# Fitting an antibody to a RelE/ParE family toxin

How can an antibody grip a surface where oily and charged side chains lie side by side? Covering nonpolar groups is generally favorable, but covering a charge strips away its water, a cost that needs repaying with a polar partner. The site considered here poses this problem across several strands and loops of a type II toxin-antitoxin system RelE/ParE family toxin from an unclassified Reichenbachiella.

Target: MALQVNWSPLAQDKRKSILAFWIENNGDHSYSLKFNSLFKEATTQLSKFPYIGRPSDIPGVRIKIVRDYLLFYEDTKFTIEILTIWDSRQDPTNLKIDS

Starting antibody Fv: VH: QVQLVQSGAEMKKPGSSVKVSCKASGGSINIGGIDWVRQAPGQGLEWMGGITPVIDRTKYAEKFQGRLTITADRATNTAYMELSSLRFEDTAIYYCARLIRVSDSPEDSGYWGQGTLVTVSS VL: DIVMTQSPLSLPVTPGEPASISCRSNQSLLNPDGISQLNWYLQRPGQSPQVLIYFGFNRAPGVPDRFSGSGSGTDFTLKISRVEAEDVGVYYCMQNVQYPFTFGPGTKVDIK

Co-folded model of the target and the binder:
Amino acid sequence: MALQVNWSPLAQDKRKSILAFWIENNGDHSYSLKFNSLFKEATTQLSKFPYIGRPSDIPGVRIKIVRDYLLFYEDTKFTIEILTIWDSRQDPTNLKIDS
Amino acid sequence: QVQLVQSGAEMKKPGSSVKVSCKASGGSINIGGIDWVRQAPGQGLEWMGGITPVIDRTKYAEKFQGRLTITADRATNTAYMELSSLRFEDTAIYYCARLIRVSDSPEDSGYWGQGTLVTVSS
Amino acid sequence: DIVMTQSPLSLPVTPGEPASISCRSNQSLLNPDGISQLNWYLQRPGQSPQVLIYFGFNRAPGVPDRFSGSGSGTDFTLKISRVEAEDVGVYYCMQNVQYPFTFGPGTKVDIK
Repeated sequence: MALQVNWSPLAQDKRKSILAFWIENNGDHSYSLKFNSLFKEATTQLSKFPYIGRPSDIPGVRIKIVRDYLLFYEDTKFTIEILTIWDSRQDPTNLKIDS
Repeated sequence: QVQLVQSGAEMKKPGSSVKVSCKASGGSINIGGIDWVRQAPGQGLEWMGGITPVIDRTKYAEKFQGRLTITADRATNTAYMELSSLRFEDTAIYYCARLIRVSDSPEDSGYWGQGTLVTVSS
Repeated sequence: DIVMTQSPLSLPVTPGEPASISCRSNQSLLNPDGISQLNWYLQRPGQSPQVLIYFGFNRAPGVPDRFSGSGSGTDFTLKISRVEAEDVGVYYCMQNVQYPFTFGPGTKVDIK
């Protein structure tokens, strides 16, 4: 049975900013719609398979890679909590996560 | 190389508060976060709490819950701890440290500030 | 809370000889991926702690190869293959597998 997916206020703000960025940069909605679909696909997968994300050193927190973005999340008994979305290109110290 | 520089020593009276700063350079506090560890005279290391700004998480050891506040200012790359209702037994050296790795970069964690002596006396 | 213990608490050493420090936890330090989240720090006299070993056996940058970590789960060992004068200080183990993070009581290493 799939777990319920919850988005934190921070994660919702990050998602909105990412989608707005792609509208601004591309002049249309094509990449924005694509990334919205990719985030939905990723969180649906996590709802069914909570442990497929890569571990992090933050206790209880895993990372799901979506193209150049990192979804930080944790699972509870009943939920998947999407904590934030991080653009891996903004911090060179995260380059190895994409490999 | 990450460096953590803390604010200077403080002399405080019982019942007051202290705020200690921890400015990072050479790396962002957003990803690696900052933990606070104290050491009373002649004693070992005691984890007080920590902040992990990338996921908007703050954690406190139970004994400090209610009187310890940890914050971070991403614009200045600085973390803070504020301990209220000070007691004589809060006399200690307070360290900030990066105890959590968020990436596998060796430059990202394991560094400690120089420590801030807080003395609580009448 | 995870309780960390260390043995011995005091370790007089002769320069040039090996030294070994034990750390034990009352619960497994294995994370869900099978990695033991056990770290070792050295606090030299009058200084801040510095990281030596993270996650059981990984030497931090700039740490000499005479330091090595081993063990898994609940039992861990820090070894110094040949003690030098600058190795004097208090050695702490620490777990960051779950909150609250907890330290061992420390092992004071001193020259005989």

All structures and binding changes below come from computer predictions, not from laboratory measurements. Numbering runs sequentially along each chain rather than following an antibody scheme. Antibody residues are marked heavy or light, and all others belong to the target. Each trial is compared with the parent, the best design up to that point.

## The heavy-chain loops

Trial 1 makes the swap heavy S103G in CDR-H3, where the serine only grazes N94. This is predicted to diminish binding, and the variant cannot be placed confidently on the target. So faint a contact hardly explains the result, but glycine may make the loop too flexible.

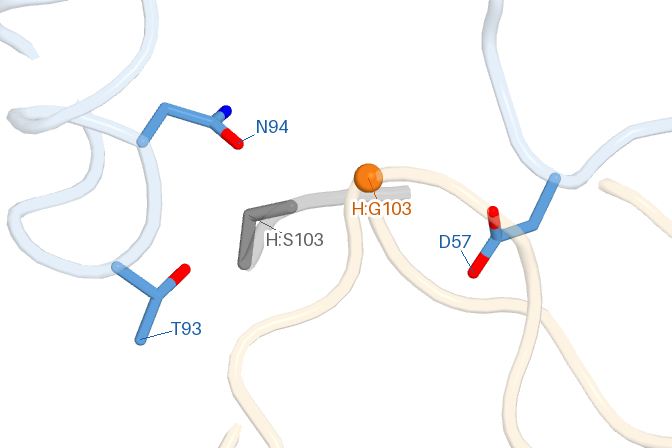
Heavy S103G is overlaid on the parent's pose near D57, T93 and N94, with the old side chain gray, the new one orange and target residues blue. Throughout, dashed lines are the polar contacts of just the one model drawn; only those that persist from model to model count as bonds in the text.

Trial 2 tests heavy I31Y in CDR-H1, replacing an isoleucine that rests against W86. Predicted binding diminishes, with no reliable pose. The long, rigid ring may not fit where the compact isoleucine meets the tryptophan.

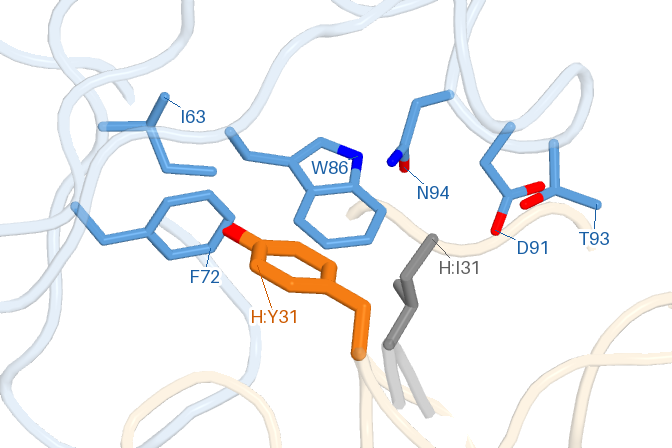
Heavy I31Y is overlaid on the parent's pose near F72, W86 and D91.

Trial 3, heavy D56E, lengthens a CDR-H2 aspartate that just brushes L10. The swap is predicted to boost binding and is carried forward. The glutamate now lies against L10. Since the charge is unchanged, the extra methylene probably helps by bringing nonpolar surface within reach of the leucine.

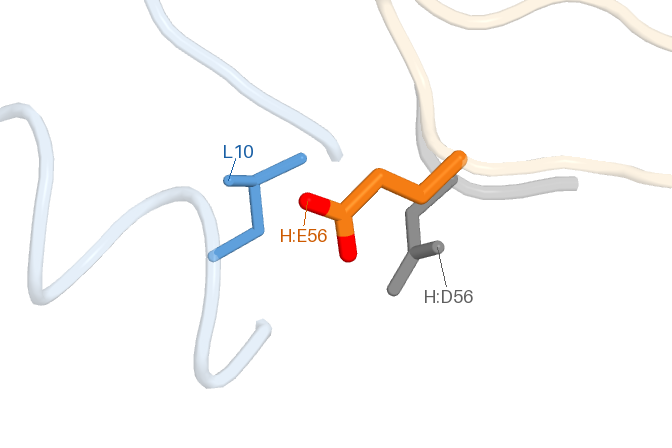
Heavy D56E is shown beside L10.

## The contacts around W86 and P55

Trial 4 combines heavy I31V, heavy S103G and light D33F. In the new parent, heavy I31 touches W86, heavy S103 meets L95, and light D33 lies against P55 while forming a salt bridge with R62. Together the swaps are predicted to diminish binding sharply. No dependable pose emerges, and this trial alone cannot apportion the loss.

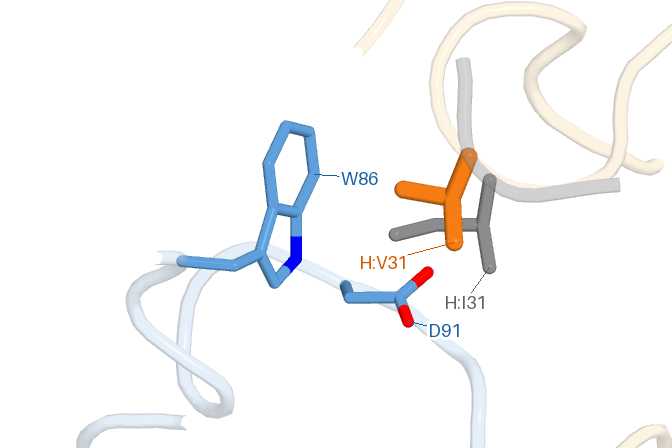
Heavy I31V is overlaid on the parent's pose near W86 and D91.

Trial 5 introduces light N31D in CDR-L1, where the asparagine makes glancing contact with P55. Binding is predicted to diminish greatly, and the placement is uncertain. The two side chains are nearly the same shape, so charge is the likely cause: the same target loop carries D57, which could repel another carboxylate.

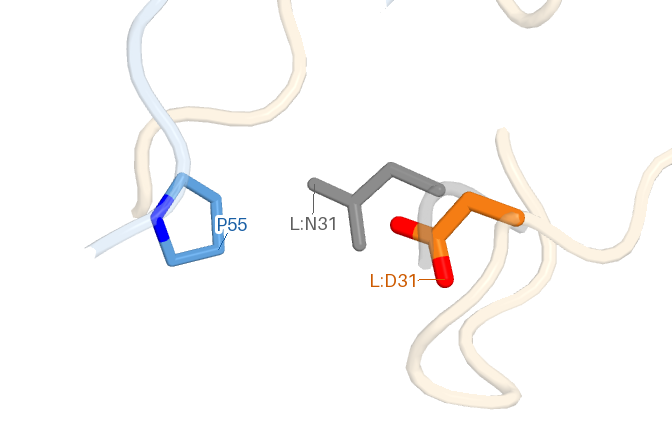
Light N31D is shown beside P55.

Trial 6 takes light D33F alone, replacing the aspartate that touches P55 and pairs with R62. The model again predicts greatly diminished binding and finds no convincing pose. Phenylalanine cannot form the salt bridge and may also crowd the site. This swap could by itself account for trial 4, though that does not clear the other two.

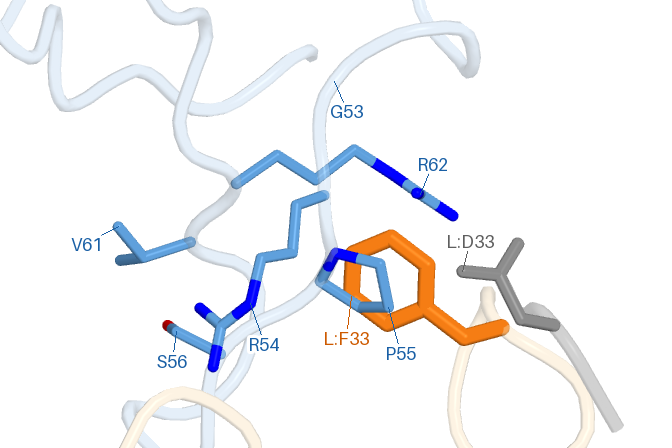
Light D33F is overlaid on the parent's pose near R54, P55 and R62.

Trial 7 joins heavy I31R, heavy S103G and light Y99P, whose original residues contact W86, L95 and P59, respectively. The combination is predicted to diminish binding steeply, leaving the pose unresolved. A charge beside W86, a looser CDR-H3 and the removal of an aromatic ring from P59 could each contribute.

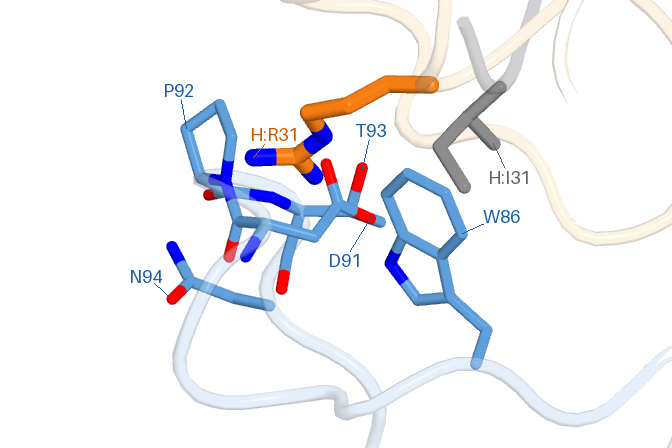
Heavy I31R is overlaid on the parent's pose near W86, D91 and N94.

## The helix contact at L10

Trial 8, heavy E56W, replaces the glutamate that leans on L10. Predicted binding is essentially unchanged, so the parent stays. Tryptophan also reaches L10, which suggests that this position needs no negative charge and gains nothing from added bulk.

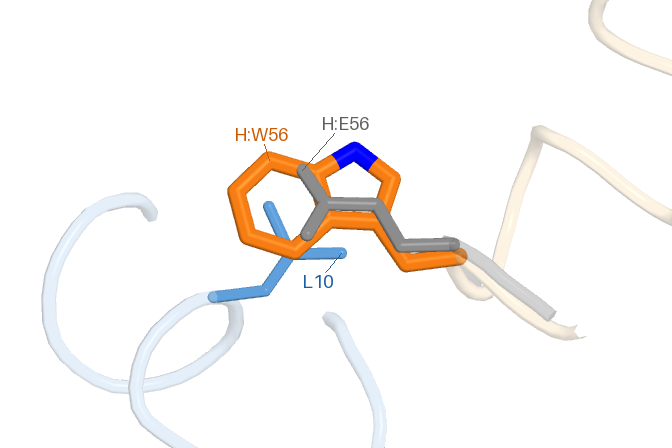
Heavy E56W is shown beside L10.

Trial 9 replaces the same L10 contact through heavy E56I. This is predicted to diminish binding, and no trustworthy pose is found. Hydrophobicity alone is apparently not enough. Glutamate and tryptophan both reach farther than aspartate or isoleucine, and isoleucine's branch next to the backbone may also strain the loop.

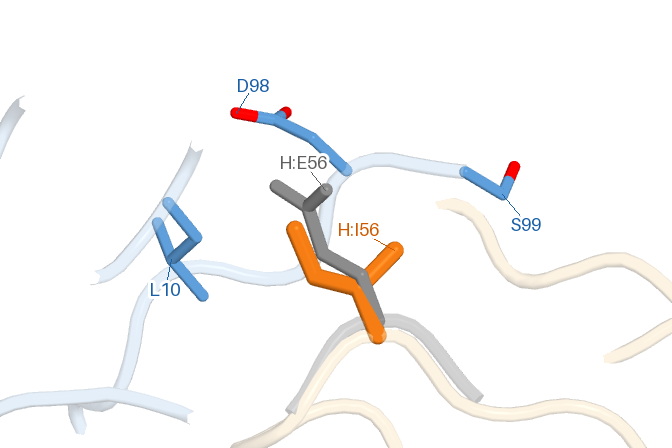
Heavy E56I is shown with L10, D98 and S99.

## The loop bearing D57 and P59

Trial 10 makes the swap light N96K in CDR-L3, where the asparagine barely reaches D57 and P59. The prediction is a boost in binding, and this variant becomes the parent. The lysine forms a salt bridge with D57, while heavy R101 stops packing against that residue. A long, positive side chain probably gives the carboxylate a better partner than the short, neutral amide does.

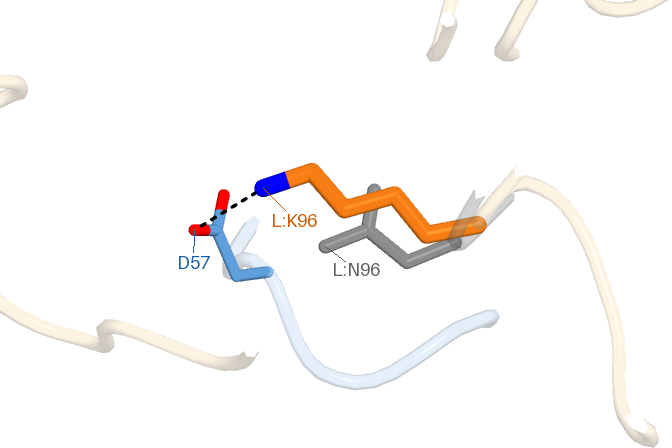
Light N96K is shown beside D57.

Trial 11, light V97L, enlarges a valine at the fringe of P59. Binding is predicted to hold steady, and the swap is not kept. Leucine stays just as marginal to P59. Elsewhere, heavy R101 regains its packing with D57 and heavy V102 loses a backbone hydrogen bond to R54, with no evident net effect.

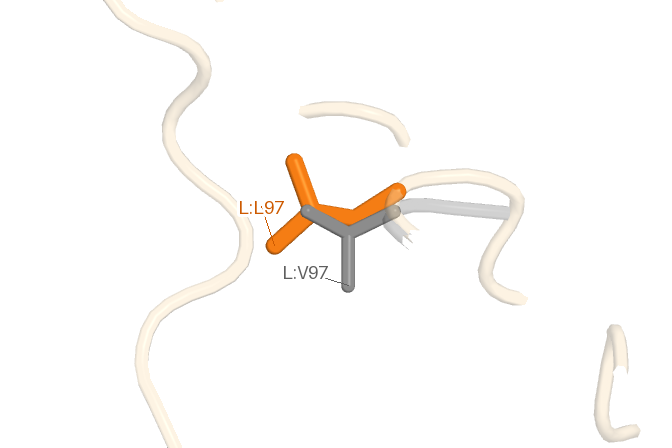
Light V97L is shown with no target residue near enough to draw.

Trial 12 combines heavy R57N, heavy R101W and heavy S105V. Heavy R57 forms a salt bridge with E74, heavy R101 hydrogen-bonds to D57 through its backbone, and heavy S105 has no consistent contact. Predicted binding diminishes markedly, and the variant has no settled pose. Removing two positive charges near acidic target residues is a plausible cause, but none of the swaps is tested alone.

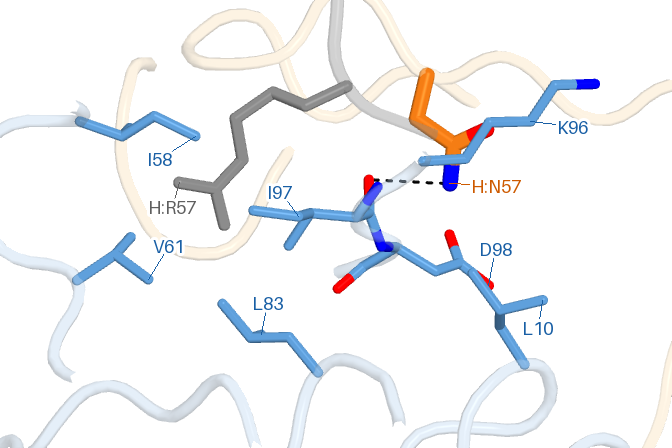
Heavy R57N is shown with nearby target residues, including I58, V61 and L83.

Trial 13 tests light F101W, enlarging a ring that sits against P59. The swap is predicted to diminish binding. Tryptophan still meets P59, and light P32 gains contact with P55, so the contacts offer no clear explanation. The larger ring may simply fit less comfortably.

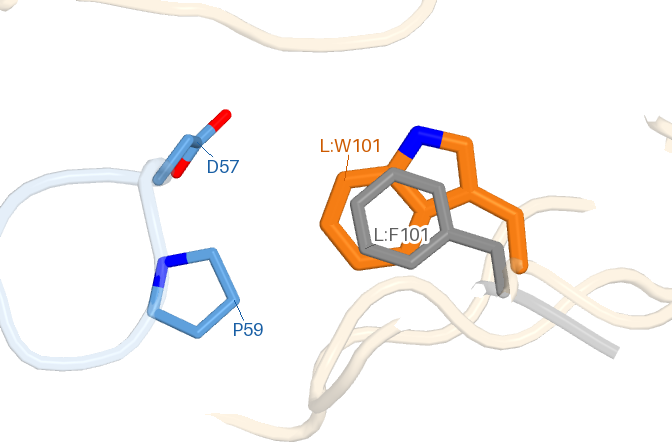
Light F101W is shown with D57 and P59.

Trial 14, heavy L99Y, changes a CDR-H3 leucine that has no steady target contact. Here too, binding is predicted to diminish. The tyrosine reaches D57 and I58, but its surroundings rearrange. Heavy I100 trades packing with D57 for a backbone hydrogen bond, heavy R101 loses a hydrogen bond to D57, and light D33 leaves P55. Light K96 gains packing with D57, as does light P32 with Y51. The new contacts seemingly fail to repay the disturbance to existing ones.

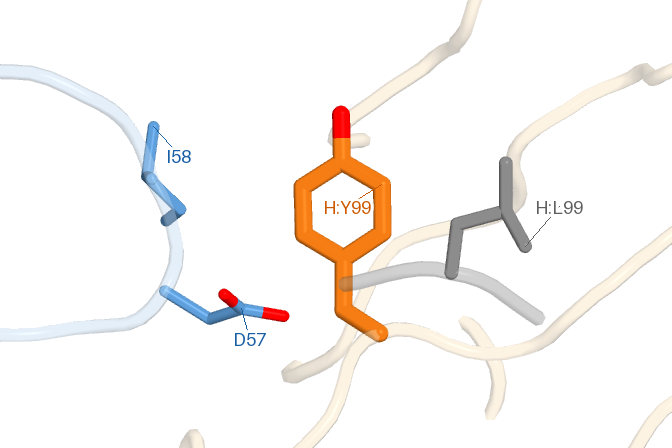
Heavy L99Y is shown with D57 and I58.

Trial 15 returns to the asparagine that skims P55, this time with light N31R. Arginine is predicted to boost binding and is carried forward. It lies along P55, hydrogen-bonds to the backbone of S56 and forms a salt bridge with D57. Light Q37 also gains a hydrogen bond to D57, heavy I31 meets L95 and heavy D104 meets D98, while heavy V102 loses its hydrogen bond to R54. Set beside trial 5, this suggests that light position 31 senses the charge of D57, favoring a positive side chain over a negative one.

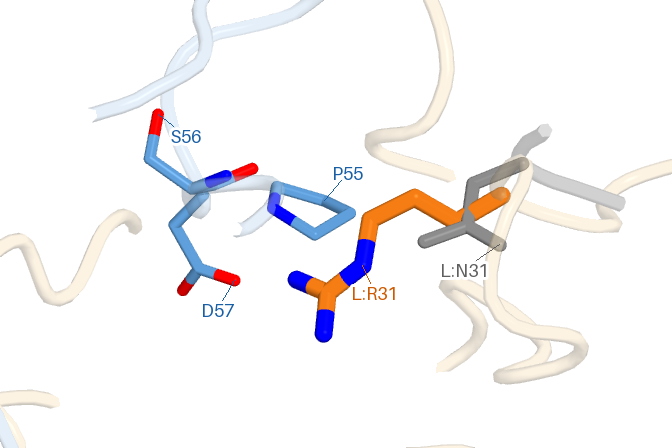
Light N31R is shown with P55, S56 and D57.

## The edge of the interface

Trial 16 combines heavy P53L, heavy S105Q and light I35K. Heavy S105 lightly touches the target's K96, and the other two have no steady contact. The set is predicted to boost binding and is retained. None of the new side chains touches the target consistently. Light P32 gains contact with P55, while heavy S103 leaves L95 and heavy D104 loses hydrogen bonds to the target's K96 and D98. These contacts do not explain the gain, which may reflect altered loop shape and cannot be credited to any one swap.

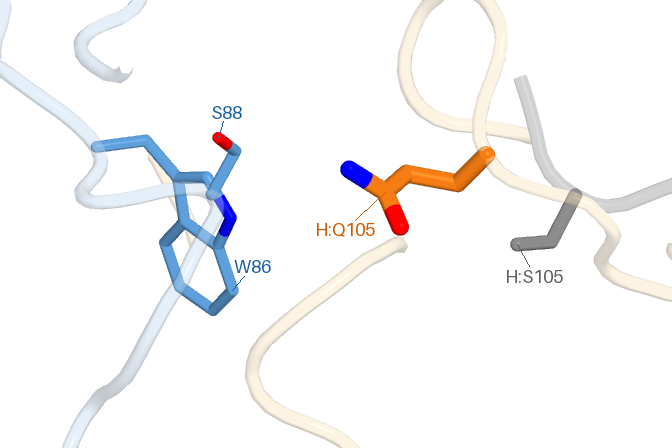
Heavy S105Q is shown near W86 and S88, with the parent overlaid on the new pose.

## What the target wants

The best design overall comes from trial 16 and carries heavy P53L, D56E and S105Q with light N31R, I35K and N96K. Its interface is modelled with confidence, and it is predicted to bind far better than the starting antibody.

Final antibody Fv: VH: QVQLVQSGAEMKKPGSSVKVSCKASGGSINIGGIDWVRQAPGQGLEWMGGITLVIERTKYAEKFQGRLTITADRATNTAYMELSSLRFEDTAIYYCARLIRVSDQPEDSGYWGQGTLVTVSS VL: DIVMTQSPLSLPVTPGEPASISCRSNQSLLRPDGKSQLNWYLQRPGQSPQVLIYFGFNRAPGVPDRFSGSGSGTDFTLKISRVEAEDVGVYYCMQKVQYPFTFGPGTKVDIK

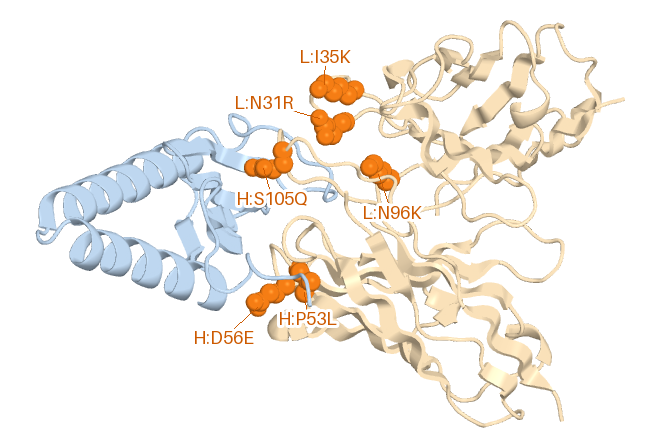
The final complex shows the target in pale blue and the antibody in pale orange, with side chains that differ from the start as orange spheres.

The predictions favor surrounding D57 with positive and hydrogen-bonding groups: light R31, light K96, light Q37 and the backbone of heavy R101. In the final model, other target charges find partners too, E74 in heavy R57 and R54 in heavy D104. Light D33 is preferred to phenylalanine beside P55, although its salt bridge with R62 is absent from that model.

The nonpolar surface of I58, F72, L83 and W86 is covered mainly by compact side chains, namely heavy I31, T52, V54, I55 and V102. P59 is met by the rings of light Y99 and light F101, and L10 favors a long side chain, glutamate or tryptophan, at heavy position 56.

The predictions argue against a negative charge at light position 31, glycine at heavy 103, isoleucine at heavy 56, and bulkier aromatic side chains at heavy 31, heavy 99, light 33 or light 101. On this surface, they reward reach and complementary charge more than added bulk.